The target is a bacterial GIY-YIG domain-containing protein.

Target sequence: MYGKNYYVYIMSNNHCTVFYIGITNNLDRRSLEHIHKLHKNSFTAKYNIEKLLYYETYDNPDDAIRREKQLKKWGRSKKLMLIKKENPEMRNLLEE

Starting binder: NEEEEAEEELENATMDIAQRHMDLMKEFEDNGSASVEEVEELLAETEEVVQNPKSTSKLWIALIRRVFPMVKEFLAEVRAAQ

Folding the sequences together gives this model.
């Protein structure tokens, strides 16, 4: 616990058809683009994962890992309900 | 409401398939390989859902039909890397 944050996040394509659940210690646009779009052979780029819809902050990586696993098991309606509590317009949080 | 169970089942199967596909693609990108057997199982499950949808939901049917060719293409990539 040395002041670092871990983020469990939900991203999607622009039409919110497919949700990606991930963990990162850096939510800025450049770091997320590195993970999802910049590698030439990245098959996650085929889903055009571009929008950050939601995130939660943890100071313990094990807690973040447990939450990620939990979220991965949820159906779409539960994921949508979670997202819409904080982001009802499904706005891309990377765009301010 | 029990009438919505079929749509929820299709939604959950579709989301599970899409998520497993992304997870395997991440493994492939990170390690240069992924389990051919796991991708083959995923393709078979995806095909079953496409051929026998339990729901008339146009959203989820359209999504799983788009995912199916992506899983097929991914399997070819994983096999080529082996």

Every structure and binding effect described here is computed, not measured.

The first variant, E29D in helix 1 of the binder, is predicted to bind about as well as the starting design. The replacement keeps the negative charge and shortens the side chain by one carbon. Neither sequence can be placed reliably on the target, so there are no contacts to compare. The starting design remains the parent, meaning the best design so far, from which each variant is made.

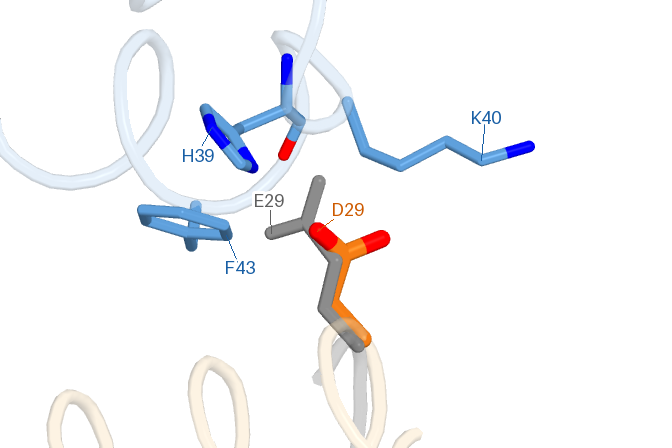
E29D near target H39, K40 and F43, with the old binder overlaid on the new pose, the old side chain gray, the new one orange and the target residues blue. These views use one predicted model apiece and draw its polar contacts as dashes; the text follows the consensus of the predictions, so the two can differ.

K58P, in binder helix 3, makes no appreciable difference in silico. Proline removes a positive charge and restricts the backbone, but the binding mode remains undefined and the replacement is not kept.

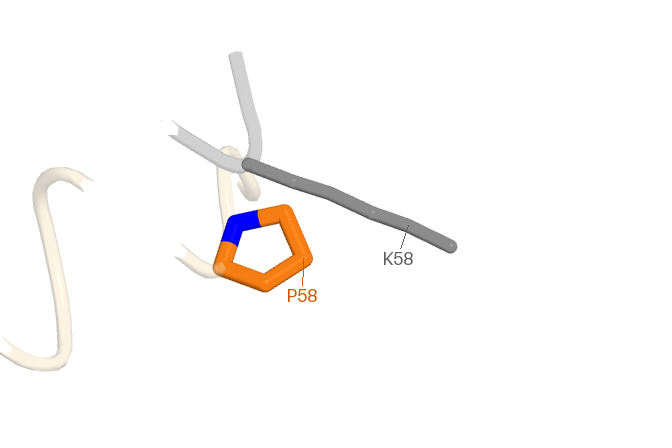
K58P, with no target residue near enough to be shown.

R66G+F74Y is predicted to bind worse than the parent. Both replacements are in helix 3, where glycine could weaken the helix and tyrosine adds a hydroxyl to an aromatic ring. Without a dependable model of the complex, the cause stays open.

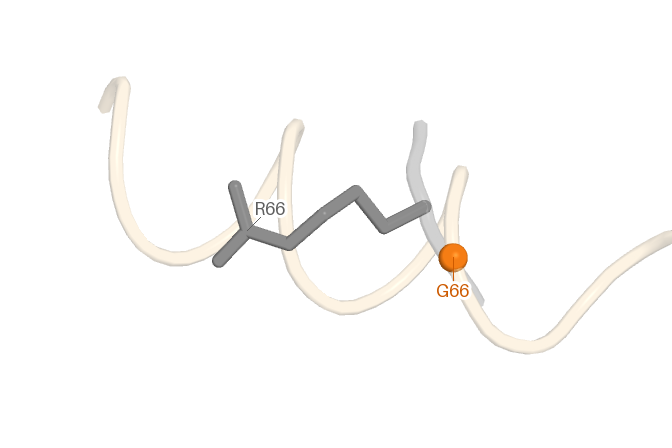
R66G, with the old binder overlaid on the new pose and no target residue within range.

N12V+E29K is disfavored by the calculation. In helix 1, a polar amide becomes a branched hydrophobic group and a negative charge becomes positive. The placement on the target is still uncertain, and the two effects cannot be separated.

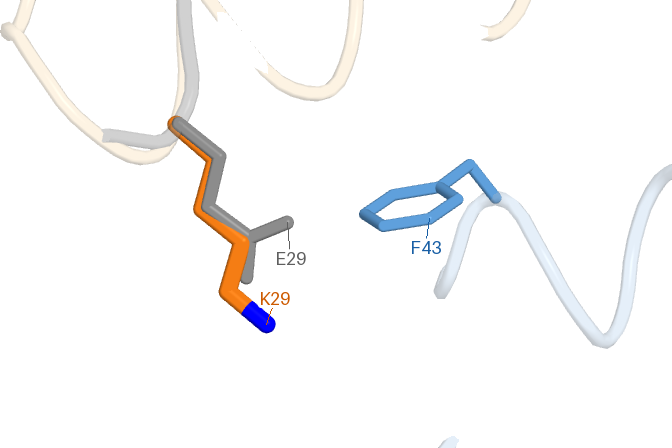
E29K beside target F43, with the old binder superimposed on the new pose.

Q19Y+E29V underperforms the parent in silico. It trades two polar side chains on helix 1 for an aromatic ring and a small hydrophobic group, but the added nonpolar surface does not produce a well-defined interface.

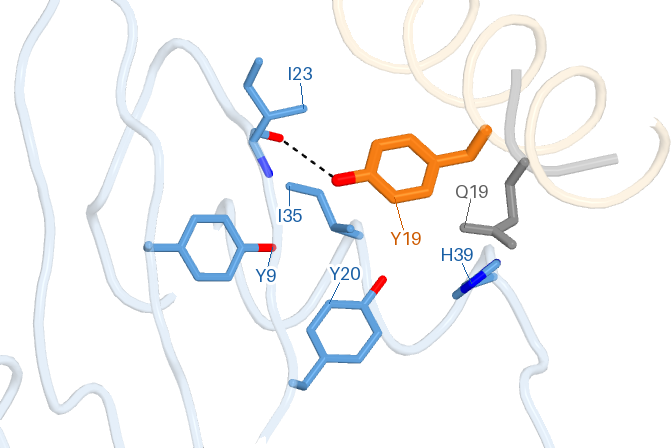
Q19Y among target Y9, Y20, I23, I35 and H39, with the old binder overlaid on the new pose.

M70V, in helix 3, is predicted to impair binding. Valine is shorter than methionine and less suited to a helix. Either property might matter, though there are no trustworthy contacts to check this against.

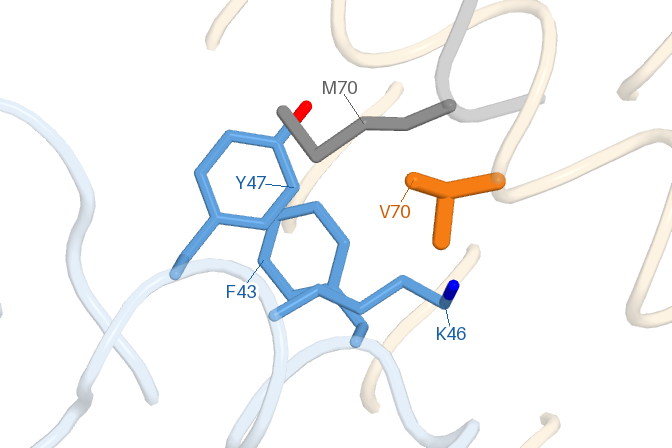
M70V with target F43, K46 and Y47.

D23W+E29L is expected to be a weaker binder than the parent. Two acids on helix 1 give way to bulky hydrophobic residues, and the binder still has no settled position on the target.

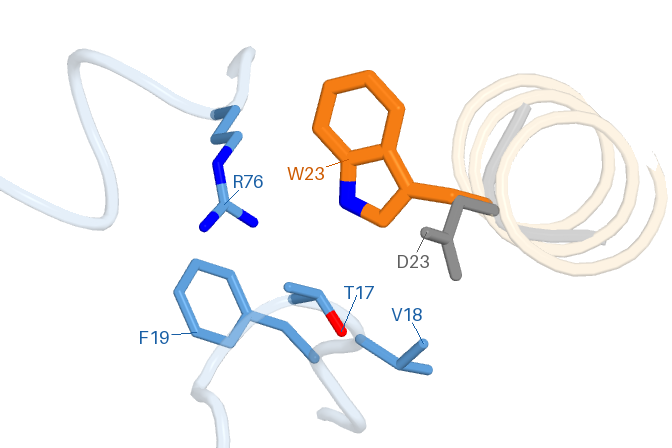
D23W near target T17, V18, F19 and R76, with the old binder superimposed on the new pose.

E29L alone is also predicted to bind worse, so the tryptophan is not needed for a loss. Aspartate is tolerated at binder position 29, whereas every variant so far that removes the acid falls behind. That suggests the charge is useful, although no reliable contact shows why.

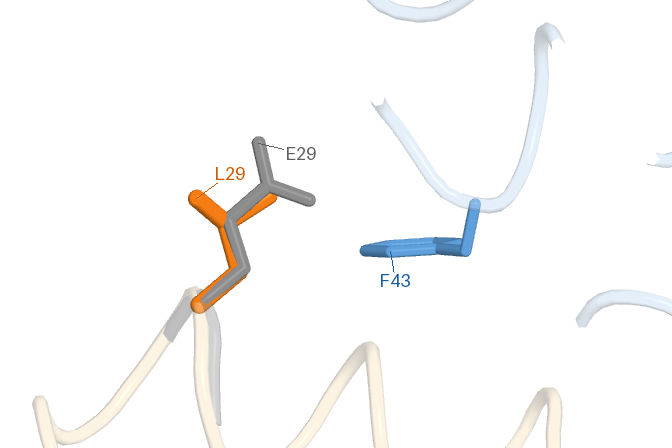
E29L next to target F43, with the old binder overlaid on the new pose.

H21M+F74Y is disfavored relative to the parent. Helix 1 loses a ring that can hydrogen bond, and helix 3 gains a hydroxyl. Both variants containing F74Y do worse, but each has a second replacement and an uncertain binding mode, so the tyrosine cannot be singled out.

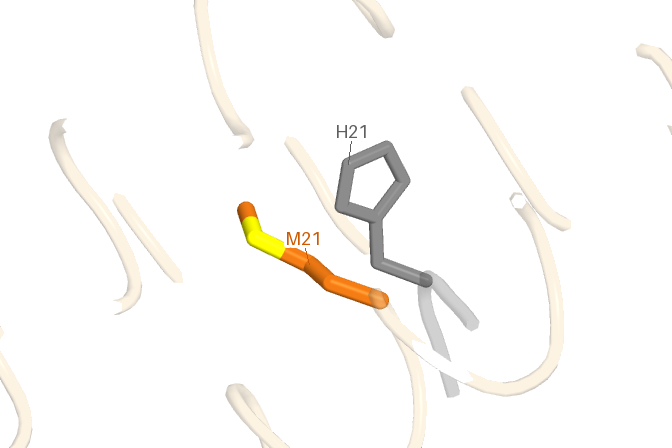
H21M, with the old binder superimposed on the new pose and no target residue close enough to draw.

D23A+F28M is predicted to impair binding. It removes a carboxylate and an aromatic ring from helix 1. The modelled complex is too uncertain to say whether the cost lies at the interface or within the binder.

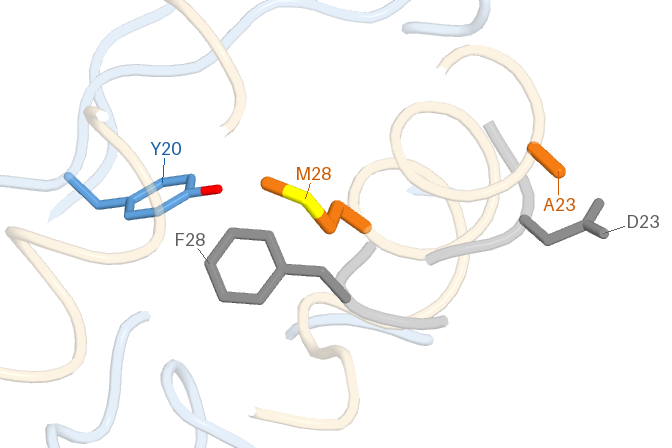
D23A+F28M with target Y20, the old binder being overlaid on the new pose.

D23E+E77Y underperforms in silico. One acid on helix 1 is lengthened and another on helix 3 becomes aromatic, again with no dependable contacts to explain the result. The parent is still the starting design.

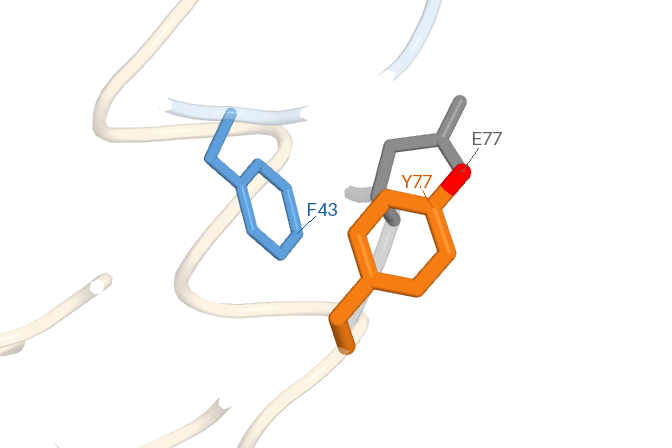
E77Y with target F43.

W60Y, in helix 3, is predicted to bind far better and becomes the new parent. The tryptophan version has no reliable placement, whereas this variant takes up a defined position on the target. Binder Y60 hydrogen bonds to the backbone of target T17 and to target R76.

Tyrosine keeps an aromatic face but is smaller than tryptophan, and its hydroxyl can both donate and accept a hydrogen bond, while the indole NH can only donate. A plausible reading is that this lets it link a backbone group and an arginine in a spot that suits tryptophan poorly. Because this is a single replacement, the predicted gain can be assigned to it.

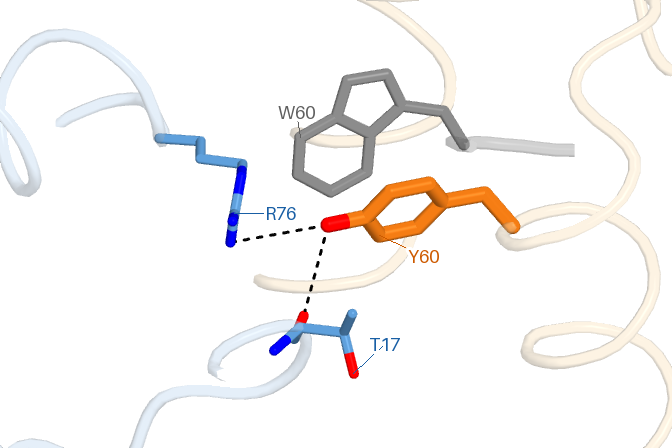
W60Y with target T17 and R76.

D23M, made on the W60Y parent, is expected to be a far weaker binder. In the parent, D23 on helix 1 forms a salt bridge with target K72, while methionine finds no lasting partner. Other helix 1 packing disappears too: binder N12 against target G75, binder M15 against target K79, and binder Q19 against target Y20.

Binder A18, L59 and Y60 gain packing against target V18, H15 and T17, respectively, but this does not compensate. The pattern suggests that the salt bridge helps hold helix 1 in register, so removing it has effects well beyond one side chain. D23 is retained.

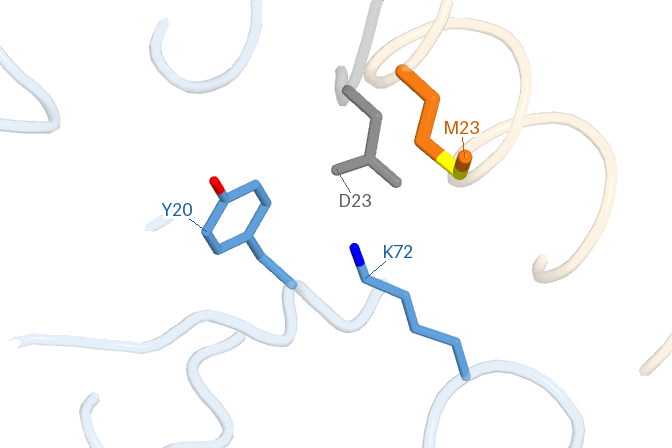
D23M with target Y20 and K72.

M15D+A34V is favored by the calculation, and both replacements join W60Y in the parent. Binder M15, on helix 1, lies against target F19, R76 and K79. Aspartate gives up the packing with F19 and K79, still rests against R76, and forms salt bridges with both R76 and K79. Elsewhere, binder Y60 loses its hydrogen bond to the target T17 backbone, so that bond appears dispensable here.

The likely explanation is that a carboxylate suits two neighboring positive charges better than a neutral methionine does. Binder position 34 sits in a loop and has no persistent target contact as either alanine or valine. The contacts therefore point to D15, but it is not tested alone, and an indirect contribution from V34 remains possible.

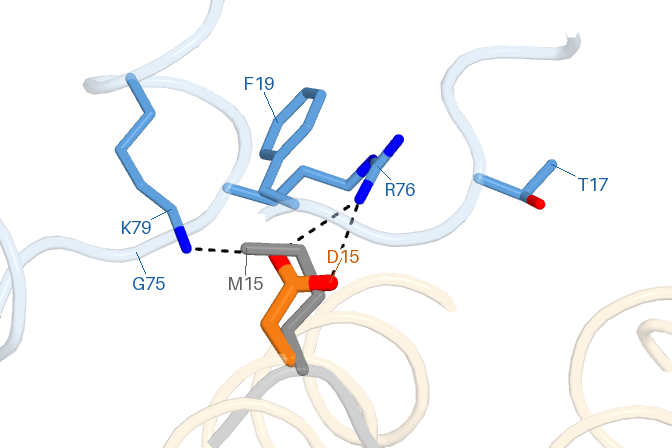
M15D with target T17, F19, G75, R76 and K79.

Q19N+P69K is predicted to bind far worse than this parent and is dropped. Binder Q19, on helix 1, fits against target Y20, I21 and K72 and hydrogen bonds to the I21 backbone. The shorter asparagine loses those contacts and bonds to the backbone of target F19 instead. Binder D15 also gains a bond to that backbone but loses its salt bridge to target R76. Binder E11 no longer rests on R76, and the salt bridge from binder E73 to target K46 is gone.

Glutamine's extra reach seems to matter, since the same amide on a shorter arm finds a different partner and may pull the helix out of place. Position 69 in binder helix 3 makes no consistent target contact before or after, though replacing a proline could alter the helix's shape and contribute to the loss.

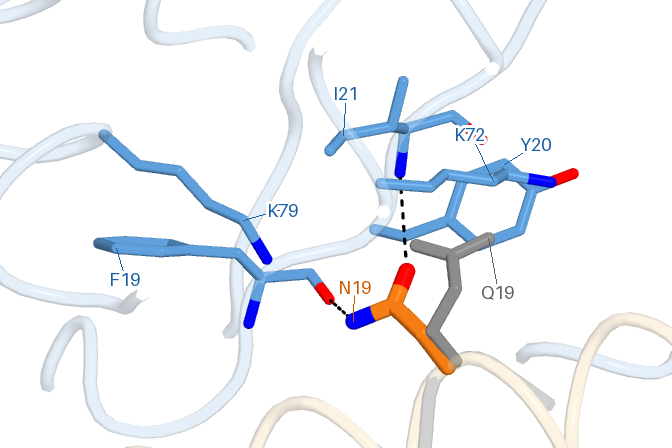
Q19N with target F19, Y20, I21, K72 and K79.

M25I+V67Y is strongly disfavored by the calculation, leaving the parent unchanged. Both binder positions keep their partners: residue 25 on helix 1 still touches target F43, and residue 67 on helix 3 still touches target Y47. The losses lie elsewhere, as binder E11, N12 and M22 come away from target R76, G75 and F43, respectively.

Isoleucine branches close to the backbone and is less adaptable than methionine, while tyrosine is much larger than valine. Either could disturb the fit around the target's aromatic rings, and this pair does not tell us which is responsible.

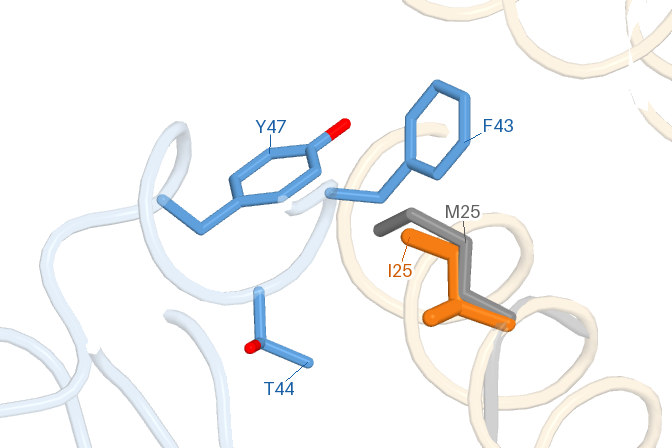
M25I near target F43, T44 and Y47, with the old binder overlaid on the new pose.

Q19L+E29L underperforms the parent by a wide margin in silico and is not kept. Binder L19 preserves packing with target Y20 and K72, but loses both the packing and the backbone hydrogen bond with target I21. Binder E29 only grazes target N41, S42 and F43, whereas L29 settles against F43. Binder N12 also loses its packing with target G75.

Leucine's side chain cannot hydrogen bond, so losing the link to I21 is a reasonable explanation, and it agrees with the asparagine variant. However, E29L alone is disfavored in the starting background and may share the responsibility despite its new contact.

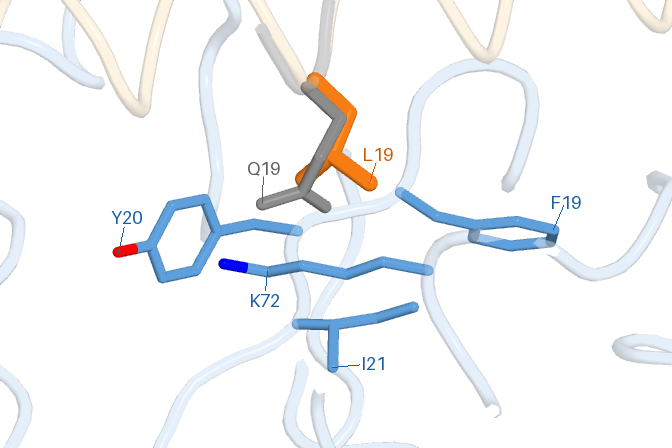
Q19L with target F19, Y20, I21 and K72.

The best design overall is M15D+A34V+W60Y, which is predicted to bind far better than the start and has a confidently modelled interface.

Final binder: NEEEEAEEELENATDDIAQRHMDLMKEFEDNGSVSVEEVEELLAETEEVVQNPKSTSKLYIALIRRVFPMVKEFLAEVRAAQ

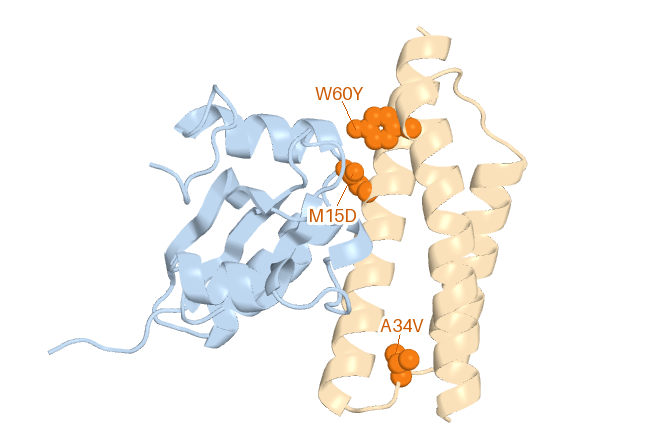
The whole final complex, with the target pale blue, the binder pale orange and the side chains changed by M15D+A34V+W60Y as orange spheres.

The predictions favor a binder that meets the target's basic residues with well-placed polar groups. The clearest preference is tyrosine over tryptophan at binder position 60, where it lies against target R76 and hydrogen bonds to it. On helix 1, they favor aspartate at 23 for target K72 and, with less direct evidence, aspartate at 15 for target R76 and K79 and glutamine at 19 to reach the target I21 backbone. Binder E11 and N12 support this region around target G75 and R76.

The target's aromatic surface is covered largely by flexible or modestly sized hydrophobic side chains. Binder M22 contacts target Y20, F43, T44, Y47 and I49. Binder M25 and K26 cover target F43, while binder A18, H21, V67 and M70 surround target Y47, with H21 adding a hydrogen bond. Binder L59 and L63 meet target T17 and V18, and binder R66 and E73 hold target K46 through a backbone hydrogen bond and a salt bridge. Most of these roles come from the final model and are not tested individually.

The calculations argue against removing the acid at binder position 23. On the evidence of paired replacements, they also discourage shortening or removing the amide side chain at 19, and combining branching at 25 with bulk at 67. Extra hydrophobic contact is not expected to be enough when it costs a well-placed salt bridge or hydrogen bond.